The target is a DUF4326 domain-containing protein from Actinomycetes, and the starting design is a nanobody that sits against a patch of its helices and loops. All structures and outcomes here are computed, so read each effect on binding as a prediction, not a measurement.

Target sequence: MATPRRVRLRRTKGWRKPDDAIVVTRPGPWGNSFDVRELGREPAIEAHRRWLLEERPDLVERARTELAGRDLCCWCPEDVPCHADTLLALANP

Starting nanobody: QVQLVETGGGLVQPGGSLRLSCTASGFGFSNYLVTWYRQAPGKQRELVAVIYSRDNSTNYTDSVRGRFTISRDNTKNMVYLQMNSLKPEDTAVYYCNVLSLSSWGQGTQVTVSS

Structure prediction before any mutation:
Amino acid sequence: MATPRRVRLRRTKGWRKPDDAIVVTRPGPWGNSFDVRELGREPAIEAHRRWLLEERPDLVERARTELAGRDLCCWCPEDVPCHADTLLALANP
Amino acid sequence: QVQLVETGGGLVQPGGSLRLSCTASGFGFSNYLVTWYRQAPGKQRELVAVIYSRDNSTNYTDSVRGRFTISRDNTKNMVYLQMNSLKPEDTAVYYCNVLSLSSWGQGTQVTVSS
């Protein structure tokens, strides 16, 4: 069926998160602690990816059990890279 | 007990240089991504630089890129921040951090003023 995708969080009146989607923003285990505004978008995403693979294989395994097949919600515009892309790839190998 | 200690801060004129050091006890740096942060009075803590565990590749915020260099010496269990071409805007308390261990030091004050 449909491939899991990113869903952009909205604060507009009437918008609701899809029931089957998972929020991957801070706070929480799926947030990116490396600030895009400070480090730059690409480096912050890379730092988050390297941290997961090299130091948090437990979270990589959790992603494969908890996030597989699920759409992931974040604040980033759909047309730019986001740490959610990393999580989609790790969860849906 | 895991502890981080920052040293090397001080008062320096604009355009000057300082080298900060971060030492660890209770664990070794070689397996961990290490980050420098800074916090100016009344502002939120901001990321400055990161050094990765495996290949010692690095990244920096735009405001310090080309002026600051993060490095690691695993034989001495030390991480450094070499700060060149310092500006008054660099005035802050500087902290080293190991995210995987949620470990922070007490920080070291850097003051850049004419």

Residues are numbered sequentially along each chain, not by an antibody scheme. In the binder's CDR2 loop, Tyr52 lies against target Ala47 and Arg50, while Asp55 forms a salt bridge with that arginine. In CDR3, Leu99 and Ser100 meet target Trp51 and its neighbors. CDR1's Leu33 rests on target Phe34, and the framework reaches target Glu38 and Leu39.

## Val50 to Tyr

Binder Val50 only grazes target Leu39. Would you expect Val50 to Tyr to loosen the binder's hold?

Prediction: Yes, it loosens greatly. No reliable pose emerges, perhaps because the larger ring does not fit these surroundings. The starting sequence remains the working design.

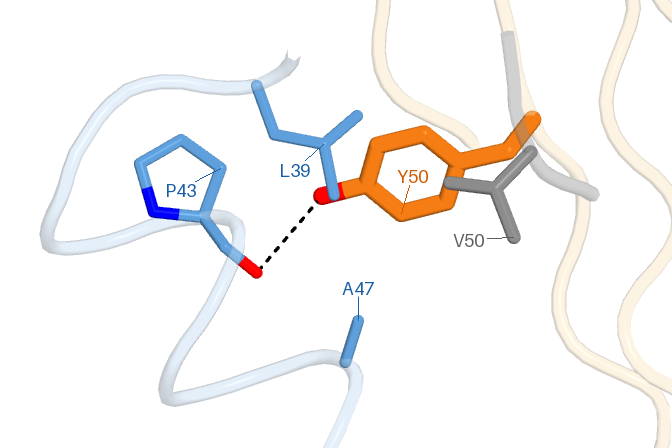
Val50 to Tyr near target Leu39, Pro43 and Ala47, with the old side chain gray, the new one orange and target residues blue. Dashes in these pictures mark polar contacts in a single prediction; the text counts only contacts that most of the models share.

## Tyr32 to Gln

Binder Tyr32, in CDR1, brushes target Glu55. What's the effect of Tyr32 to Gln on binding?

Prediction: Negative, and strongly so. The mutant cannot be placed with confidence. Such a light contact hardly explains the loss, though the ring may help shape the binder's loops.

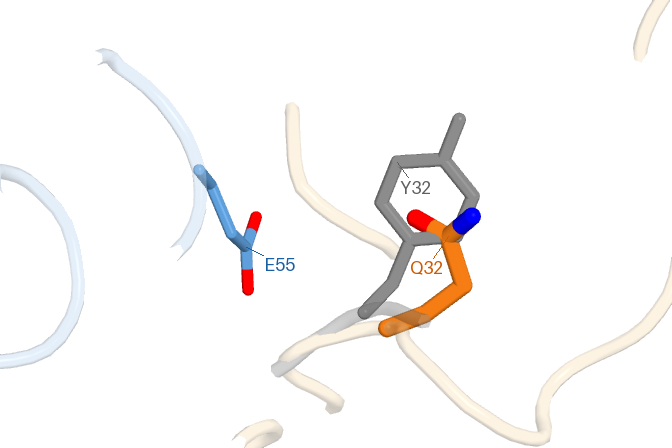
Tyr32 to Gln, overlaid on the earlier pose beside target Glu55.

## Tyr52 to Trp

Binder Tyr52 contacts target Ala47 and Arg50 and hydrogen-bonds to the alanine's backbone. Consider Tyr52 to Trp. Does it raise, lower, or preserve binding?

Prediction: Raises it. Tryptophan keeps both neighbors and also reaches target Trp51. The backbone hydrogen bond disappears, as does one from binder Ser53 to target Glu54, but the broader ring's packing probably outweighs them. Trp52 joins the working design.

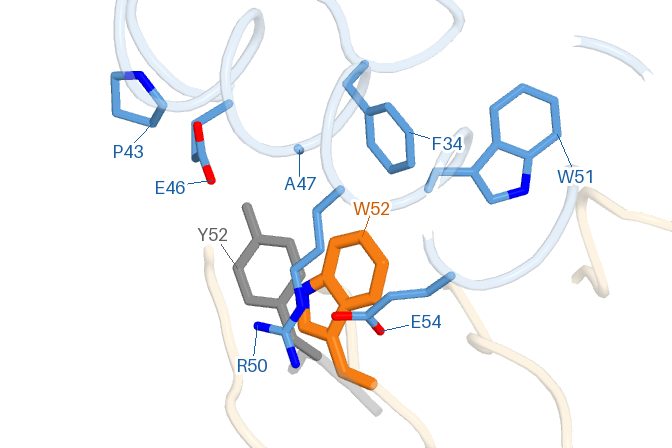
Tyr52 to Trp among target residues including Ala47, Arg50 and Trp51.

## Positions 50 and 57

In CDR2, Val50 now skims target Phe34, and Ser57 hydrogen-bonds to target Arg50. Would you expect Val50 to Tyr with Ser57 to Gly to loosen the hold?

Prediction: No, the pair tightens it, and both carry forward. Tyr50 settles against target Phe34 and Leu39, Gly57 makes no lasting contact, and binder Leu47 loses its packing against target Glu38. Since Tyr50 fared badly before, Trp52, Gly57 or both may help accommodate it.

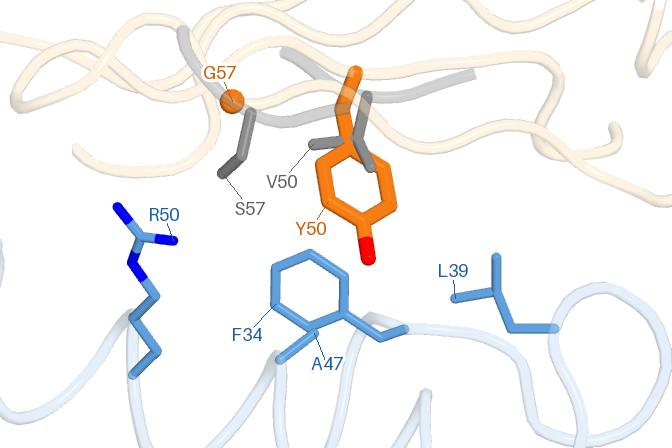
Val50 to Tyr and Ser57 to Gly with target Phe34, Leu39, Ala47 and Arg50.

## Positions 33 and 52

Binder Leu33 touches target Phe34 and makes a backbone hydrogen bond to target Glu55. Binder Trp52 covers target Ala47, Arg50 and Trp51. What's the effect of Leu33 to Ile with Trp52 to Gln?

Prediction: Sharply negative, with no dependable pose. Losing the broad ring is a plausible cause, but isoleucine's different branching could also contribute.

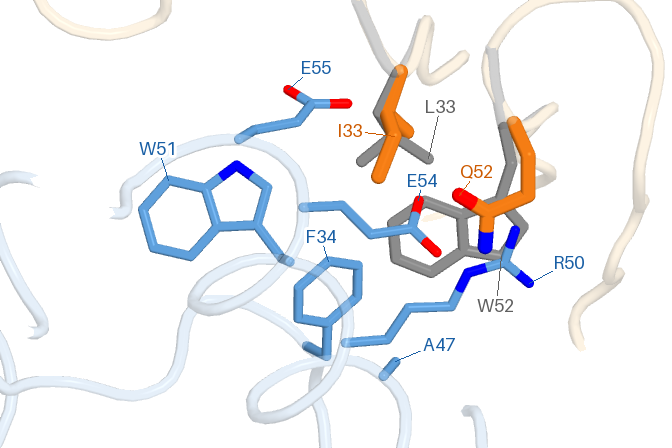
Trp52 to Gln and Leu33 to Ile, overlaid on the earlier pose near target Phe34, Arg50 and Trp51.

## Positions 28, 31, 52 and 102

Binder Gly28 and Ser102 have no stable target contact, Asn31 grazes target Glu55, and Trp52 lies on the target helix. Consider Gly28 to Pro, Asn31 to Thr, Trp52 to Tyr and Ser102 to Glu. Do they raise, lower, or preserve binding?

Prediction: They lower it greatly, leaving the pose uncertain. Undoing the tryptophan gain probably contributes, and proline may strain CDR1.

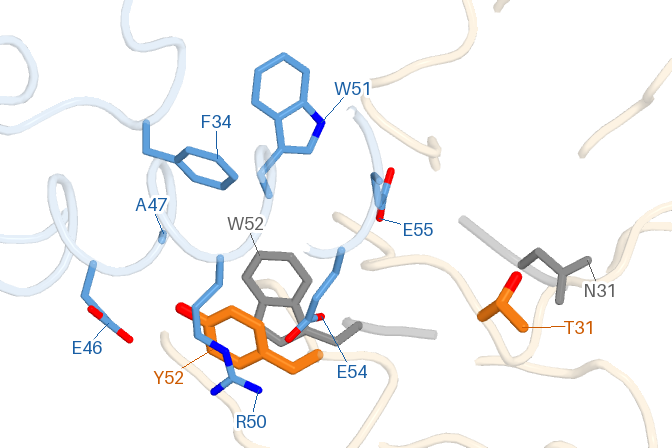
Trp52 to Tyr and Asn31 to Thr near target Ala47, Arg50, Trp51 and Glu55.

## Isoleucines at 99 and 100

Binder Leu99 nestles against target Ser33, Phe34 and Trp51, while binder Ser100 hydrogen-bonds to target Trp51 and Glu55. Would you expect Leu99 to Ile with Ser100 to Ile to loosen the hold?

Prediction: Yes, severely, and no clear pose remains. Isoleucine lacks serine's hydroxyl and branches closer to the backbone than leucine, so either change could spoil the fit.

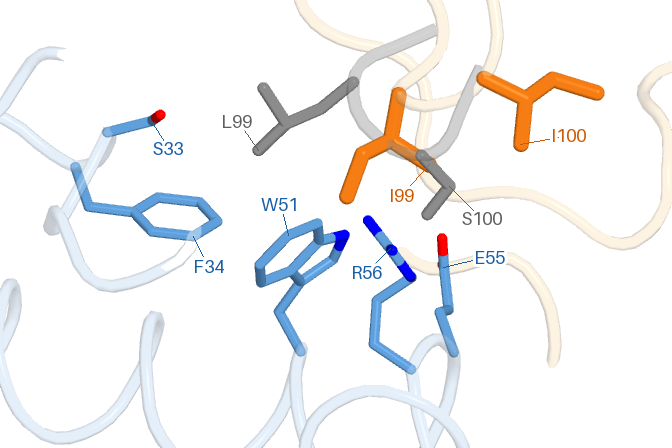
Leu99 to Ile and Ser100 to Ile, overlaid on the earlier pose near target Phe34, Trp51 and Glu55.

## Positions 52 and 100

Binder Trp52 and Ser100 both engage target Trp51, by packing and hydrogen bonding respectively. What's the effect of Trp52 to Asp with Ser100 to Ala?

Prediction: Strongly negative. The mutant has no trustworthy placement. It gives up both ring and hydroxyl, and the new charge may be unwelcome near target Glu54 and Glu55.

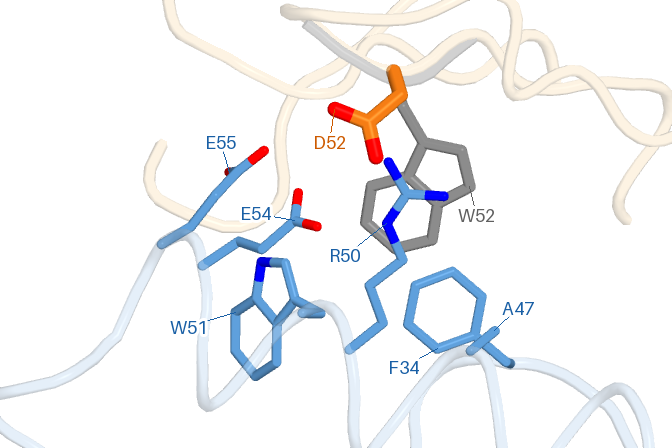
Trp52 to Asp, overlaid on the earlier pose near target Arg50, Trp51 and Glu54.

## Glycine at 99, tyrosine at 100

Binder Leu99 sits against target Ser33, Phe34 and Trp51, with the small, hydrogen-bonded Ser100 next in the loop. Consider Leu99 to Gly with Ser100 to Tyr. Does the pair raise, lower, or preserve binding?

Prediction: Lowers it greatly, with no convincing pose. Glycine probably leaves a hydrophobic gap, while tyrosine may crowd the serine's site.

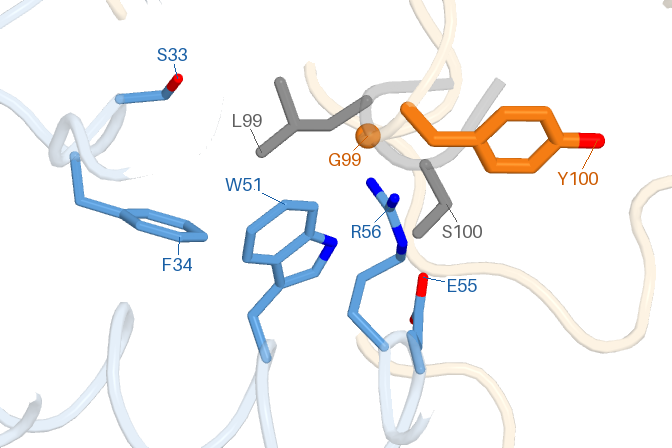
Ser100 to Tyr and Leu99 to Gly, overlaid on the earlier pose near target Phe34, Trp51 and Glu55.

## Positions 31, 52, 54 and 55

Around the binder's Trp52, Asn31 brushes target Glu55, Arg54 leans on target Glu54, and Asp55 pairs with target Arg50. Would you expect Asn31 to Ser, Trp52 to Glu, Arg54 to His and Asp55 to Asn to loosen the hold?

Prediction: Yes, by a wide margin. The pose is unresolved. Removing both the ring and the salt bridge seems costly, though no single mutation can be blamed.

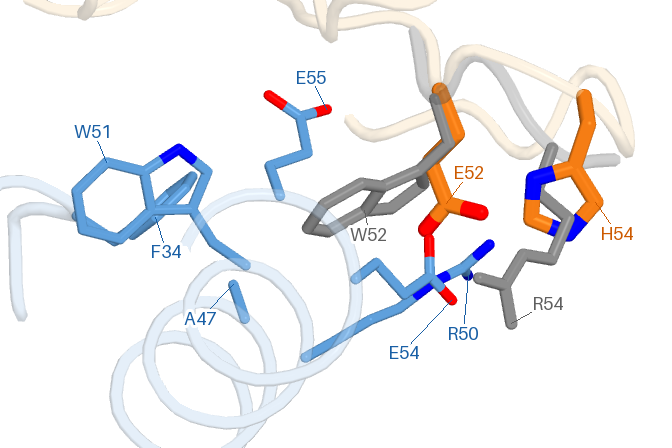
Trp52 to Glu and Arg54 to His, overlaid on the earlier pose near target Arg50, Trp51 and Glu54.

## Positions 50, 54, 59 and 99

Binder Tyr50 and Leu99 flank target Phe34, Arg54 meets target Glu54, and Asn59 skims target Leu39. What's the effect of Tyr50 to Phe, Arg54 to Gln, Asn59 to Ile and Leu99 to His?

Prediction: Strongly negative. Yet the first three keep their contacts, and His99 still touches target Phe34 and Trp51 while hydrogen-bonding to target Ser33. The contacts don't explain the drop, although burying a polar histidine might cost something.

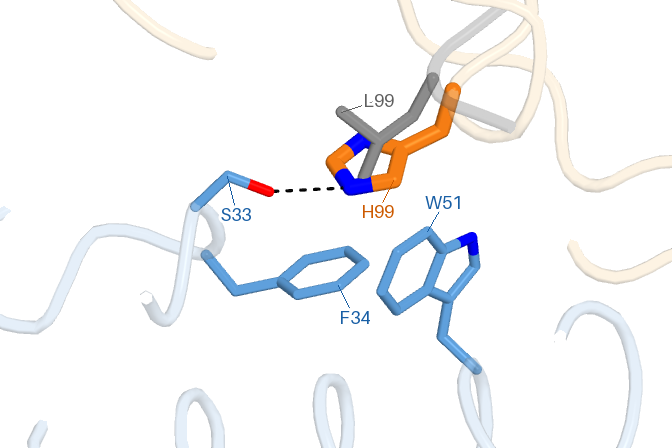
Leu99 to His with target Ser33, Phe34 and Trp51.

## Ser100 to Thr

Binder Ser100 hydrogen-bonds to target Trp51 and Glu55. Consider Ser100 to Thr. Does it raise, lower, or preserve binding?

Prediction: Lowers it sharply. Thr100 loses both bonds and rests against target Arg56 instead. In this version of the binder, the extra methyl group may turn the hydroxyl away from its partners.

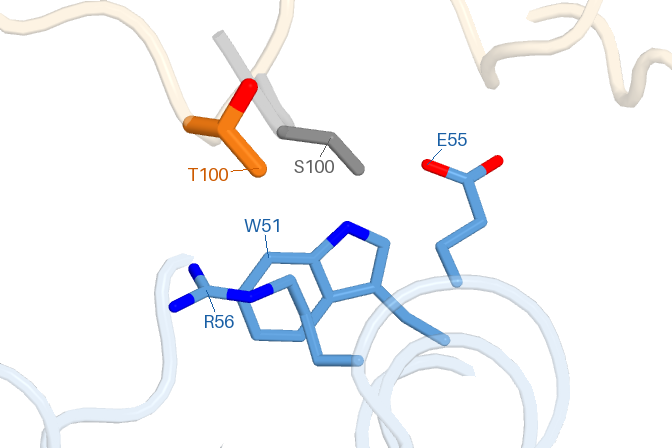
Ser100 to Thr with target Trp51, Glu55 and Arg56.

## Ser102 to Glu

Binder Ser102, in CDR3, has no persistent target contact. Would you expect Ser102 to Glu to loosen the hold?

Prediction: No, the hold is about the same. Glutamate finds no partner either, which likely explains the tolerance. The working design keeps serine.

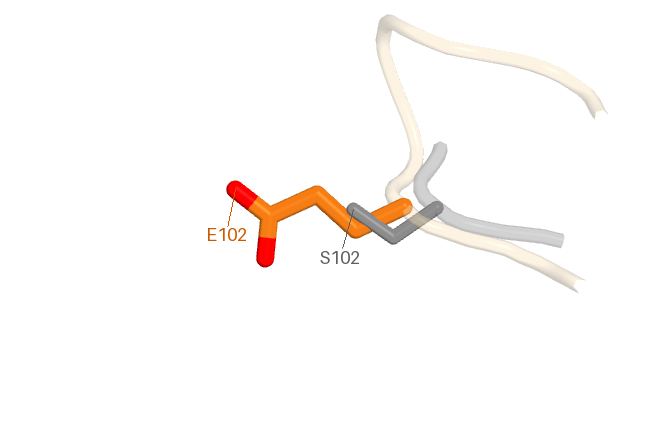
Ser102 to Glu, with no target residue near enough to draw.

## Positions 50, 52, 56 and 99

Binder Tyr50, Trp52 and Leu99 pack around target Phe34 and Trp51, while binder Asn56 has no regular partner. What's the effect of Tyr50 to Val, Trp52 to Tyr, Asn56 to Asp and Leu99 to Pro?

Prediction: Heavily negative, without a reliable pose. Smaller side chains probably thin out the packing, and proline may distort CDR3.

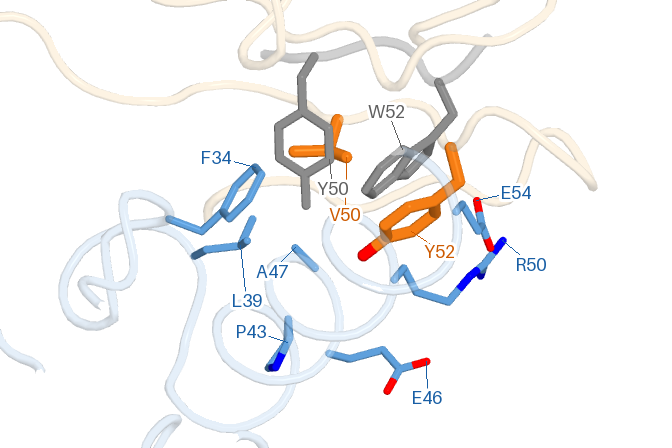
Trp52 to Tyr and Tyr50 to Val near target Phe34, Leu39, Ala47 and Arg50.

## Positions 55 and 99

Binder Asp55 forms the salt bridge to target Arg50, and Leu99 contacts target Ser33, Phe34 and Trp51. Consider Asp55 to Gly with Leu99 to Ile. Does the pair raise, lower, or preserve binding?

Prediction: Lowers it greatly, and the placement becomes uncertain. The missing charge, the altered shape at 99 or both could be responsible.

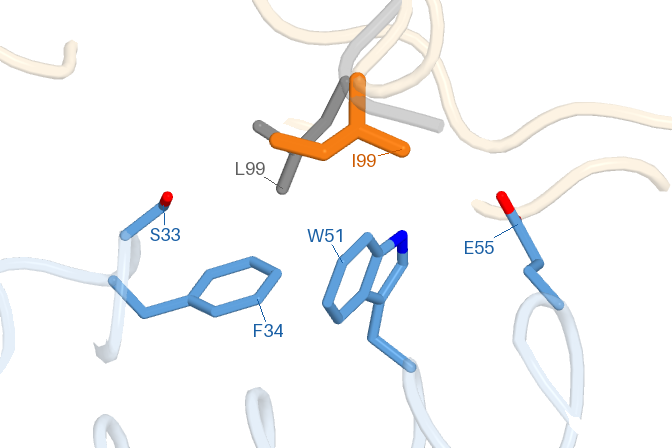
Leu99 to Ile, overlaid on the earlier pose near target Ser33, Phe34 and Trp51.

## Ser100 to Asp

Binder Ser100 still has its hydrogen bonds to target Trp51 and Glu55. Would you expect Ser100 to Asp to loosen the hold?

Prediction: Yes, though less than threonine does. Asp100 touches target Trp51 and gains a salt bridge with target Arg56. That apparently fails to repay the lost hydrogen bonds, and target Glu55 may repel the new charge.

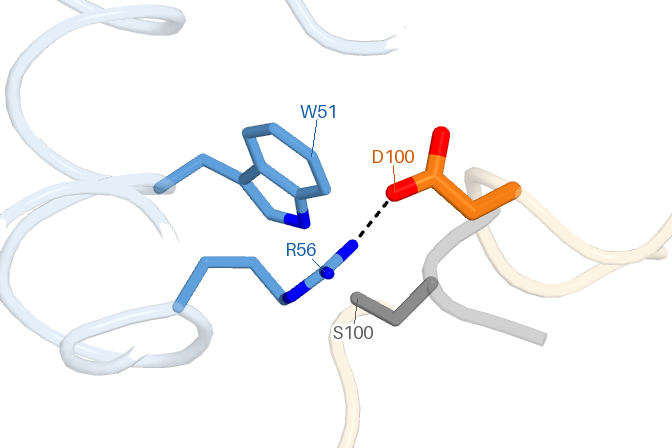
Ser100 to Asp near target Trp51 and Arg56, with the old binder overlaid on the new pose.

## Positions 53, 55, 99 and 100

Binder Ser53 grazes target Glu55, Asp55 pairs with target Arg50, and Leu99 and Ser100 both meet target Trp51. What's the effect of Ser53 to Gln, Asp55 to Arg, Leu99 to Ile and Ser100 to Lys?

Prediction: Strongly negative, with no credible pose. The new positive charges may repel target Arg50 and Arg56, though the individual effects cannot be separated.

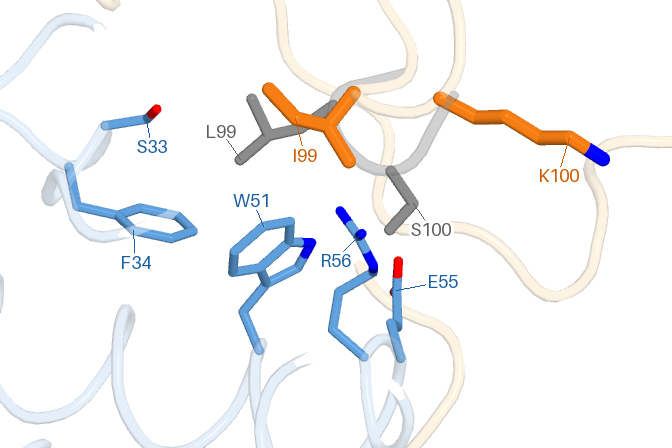
Leu99 to Ile and Ser100 to Lys, overlaid on the earlier pose near target Trp51, Glu55 and Arg56.

## Positions 29, 50, 100 and 102

Binder Phe29, in CDR1, and Ser102 lack lasting target contacts. Binder Tyr50 lies on target Phe34 and Leu39, and Ser100 bonds to target Trp51 and Glu55. Consider Phe29 to Leu, Tyr50 to Leu, Ser100 to Thr and Ser102 to Glu. Do they raise, lower, or preserve binding?

Prediction: They raise it, and all four are kept. Leu50 packs against target Phe34, while Leu29 and Glu102 stay unengaged. This time Thr100 retains both hydrogen bonds and also presses against target Glu55. Since threonine alone fared badly, the other mutations may shift the fit enough to accommodate it, but none can take individual credit.

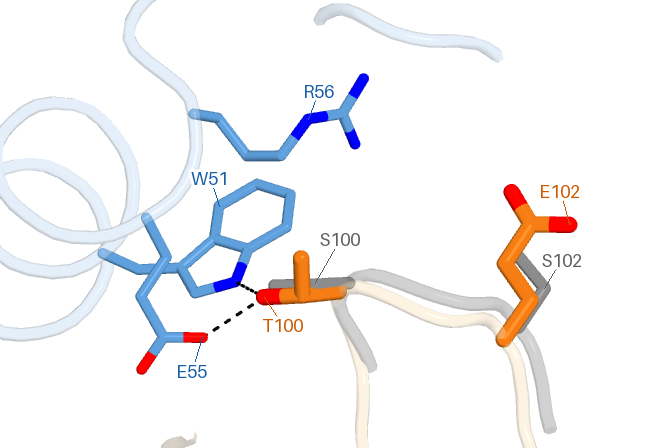
Ser100 to Thr and Ser102 to Glu with target Trp51, Glu55 and Arg56.

## What this target wants

That mutant is the best design overall, with a confidently modeled interface and far better predicted binding than the start. It carries Phe29 to Leu, Val50 to Leu, Tyr52 to Trp, Ser57 to Gly, Ser100 to Thr and Ser102 to Glu.

Final nanobody: QVQLVETGGGLVQPGGSLRLSCTASGFGLSNYLVTWYRQAPGKQRELVALIWSRDNGTNYTDSVRGRFTISRDNTKNMVYLQMNSLKPEDTAVYYCNVLTLESWGQGTQVTVSS

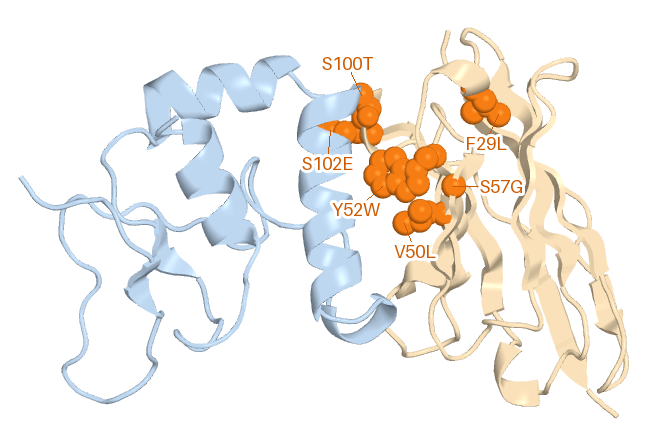
The final complex, with the target pale blue, the binder pale orange and side chains that differ from the start as orange spheres.

The predictions favor hydrophobic packing around target Phe34 and Trp51. On the binder, that means tryptophan at 52, the only gain traced to a single mutation, and leucines at 33 and 99, although those were only changed alongside other positions. Position 50 accepts leucine or tyrosine, depending on its surroundings.

Beside that packing, they favor a small hydroxyl side chain at binder position 100 to bond with target Trp51 and Glu55: serine, or threonine in suitable company. Every improved design also keeps binder Asp55 opposite target Arg50, and in the final one framework Leu47 and Thr61 rest against target Glu38.

The changes to avoid, by these predictions, are smaller or charged residues at 52, replacements for Leu99, bulk or charge at 100, and glutamine in place of Tyr32. A new salt bridge is no guarantee of a gain, and a mutation that fares poorly alone can still belong in a better combination.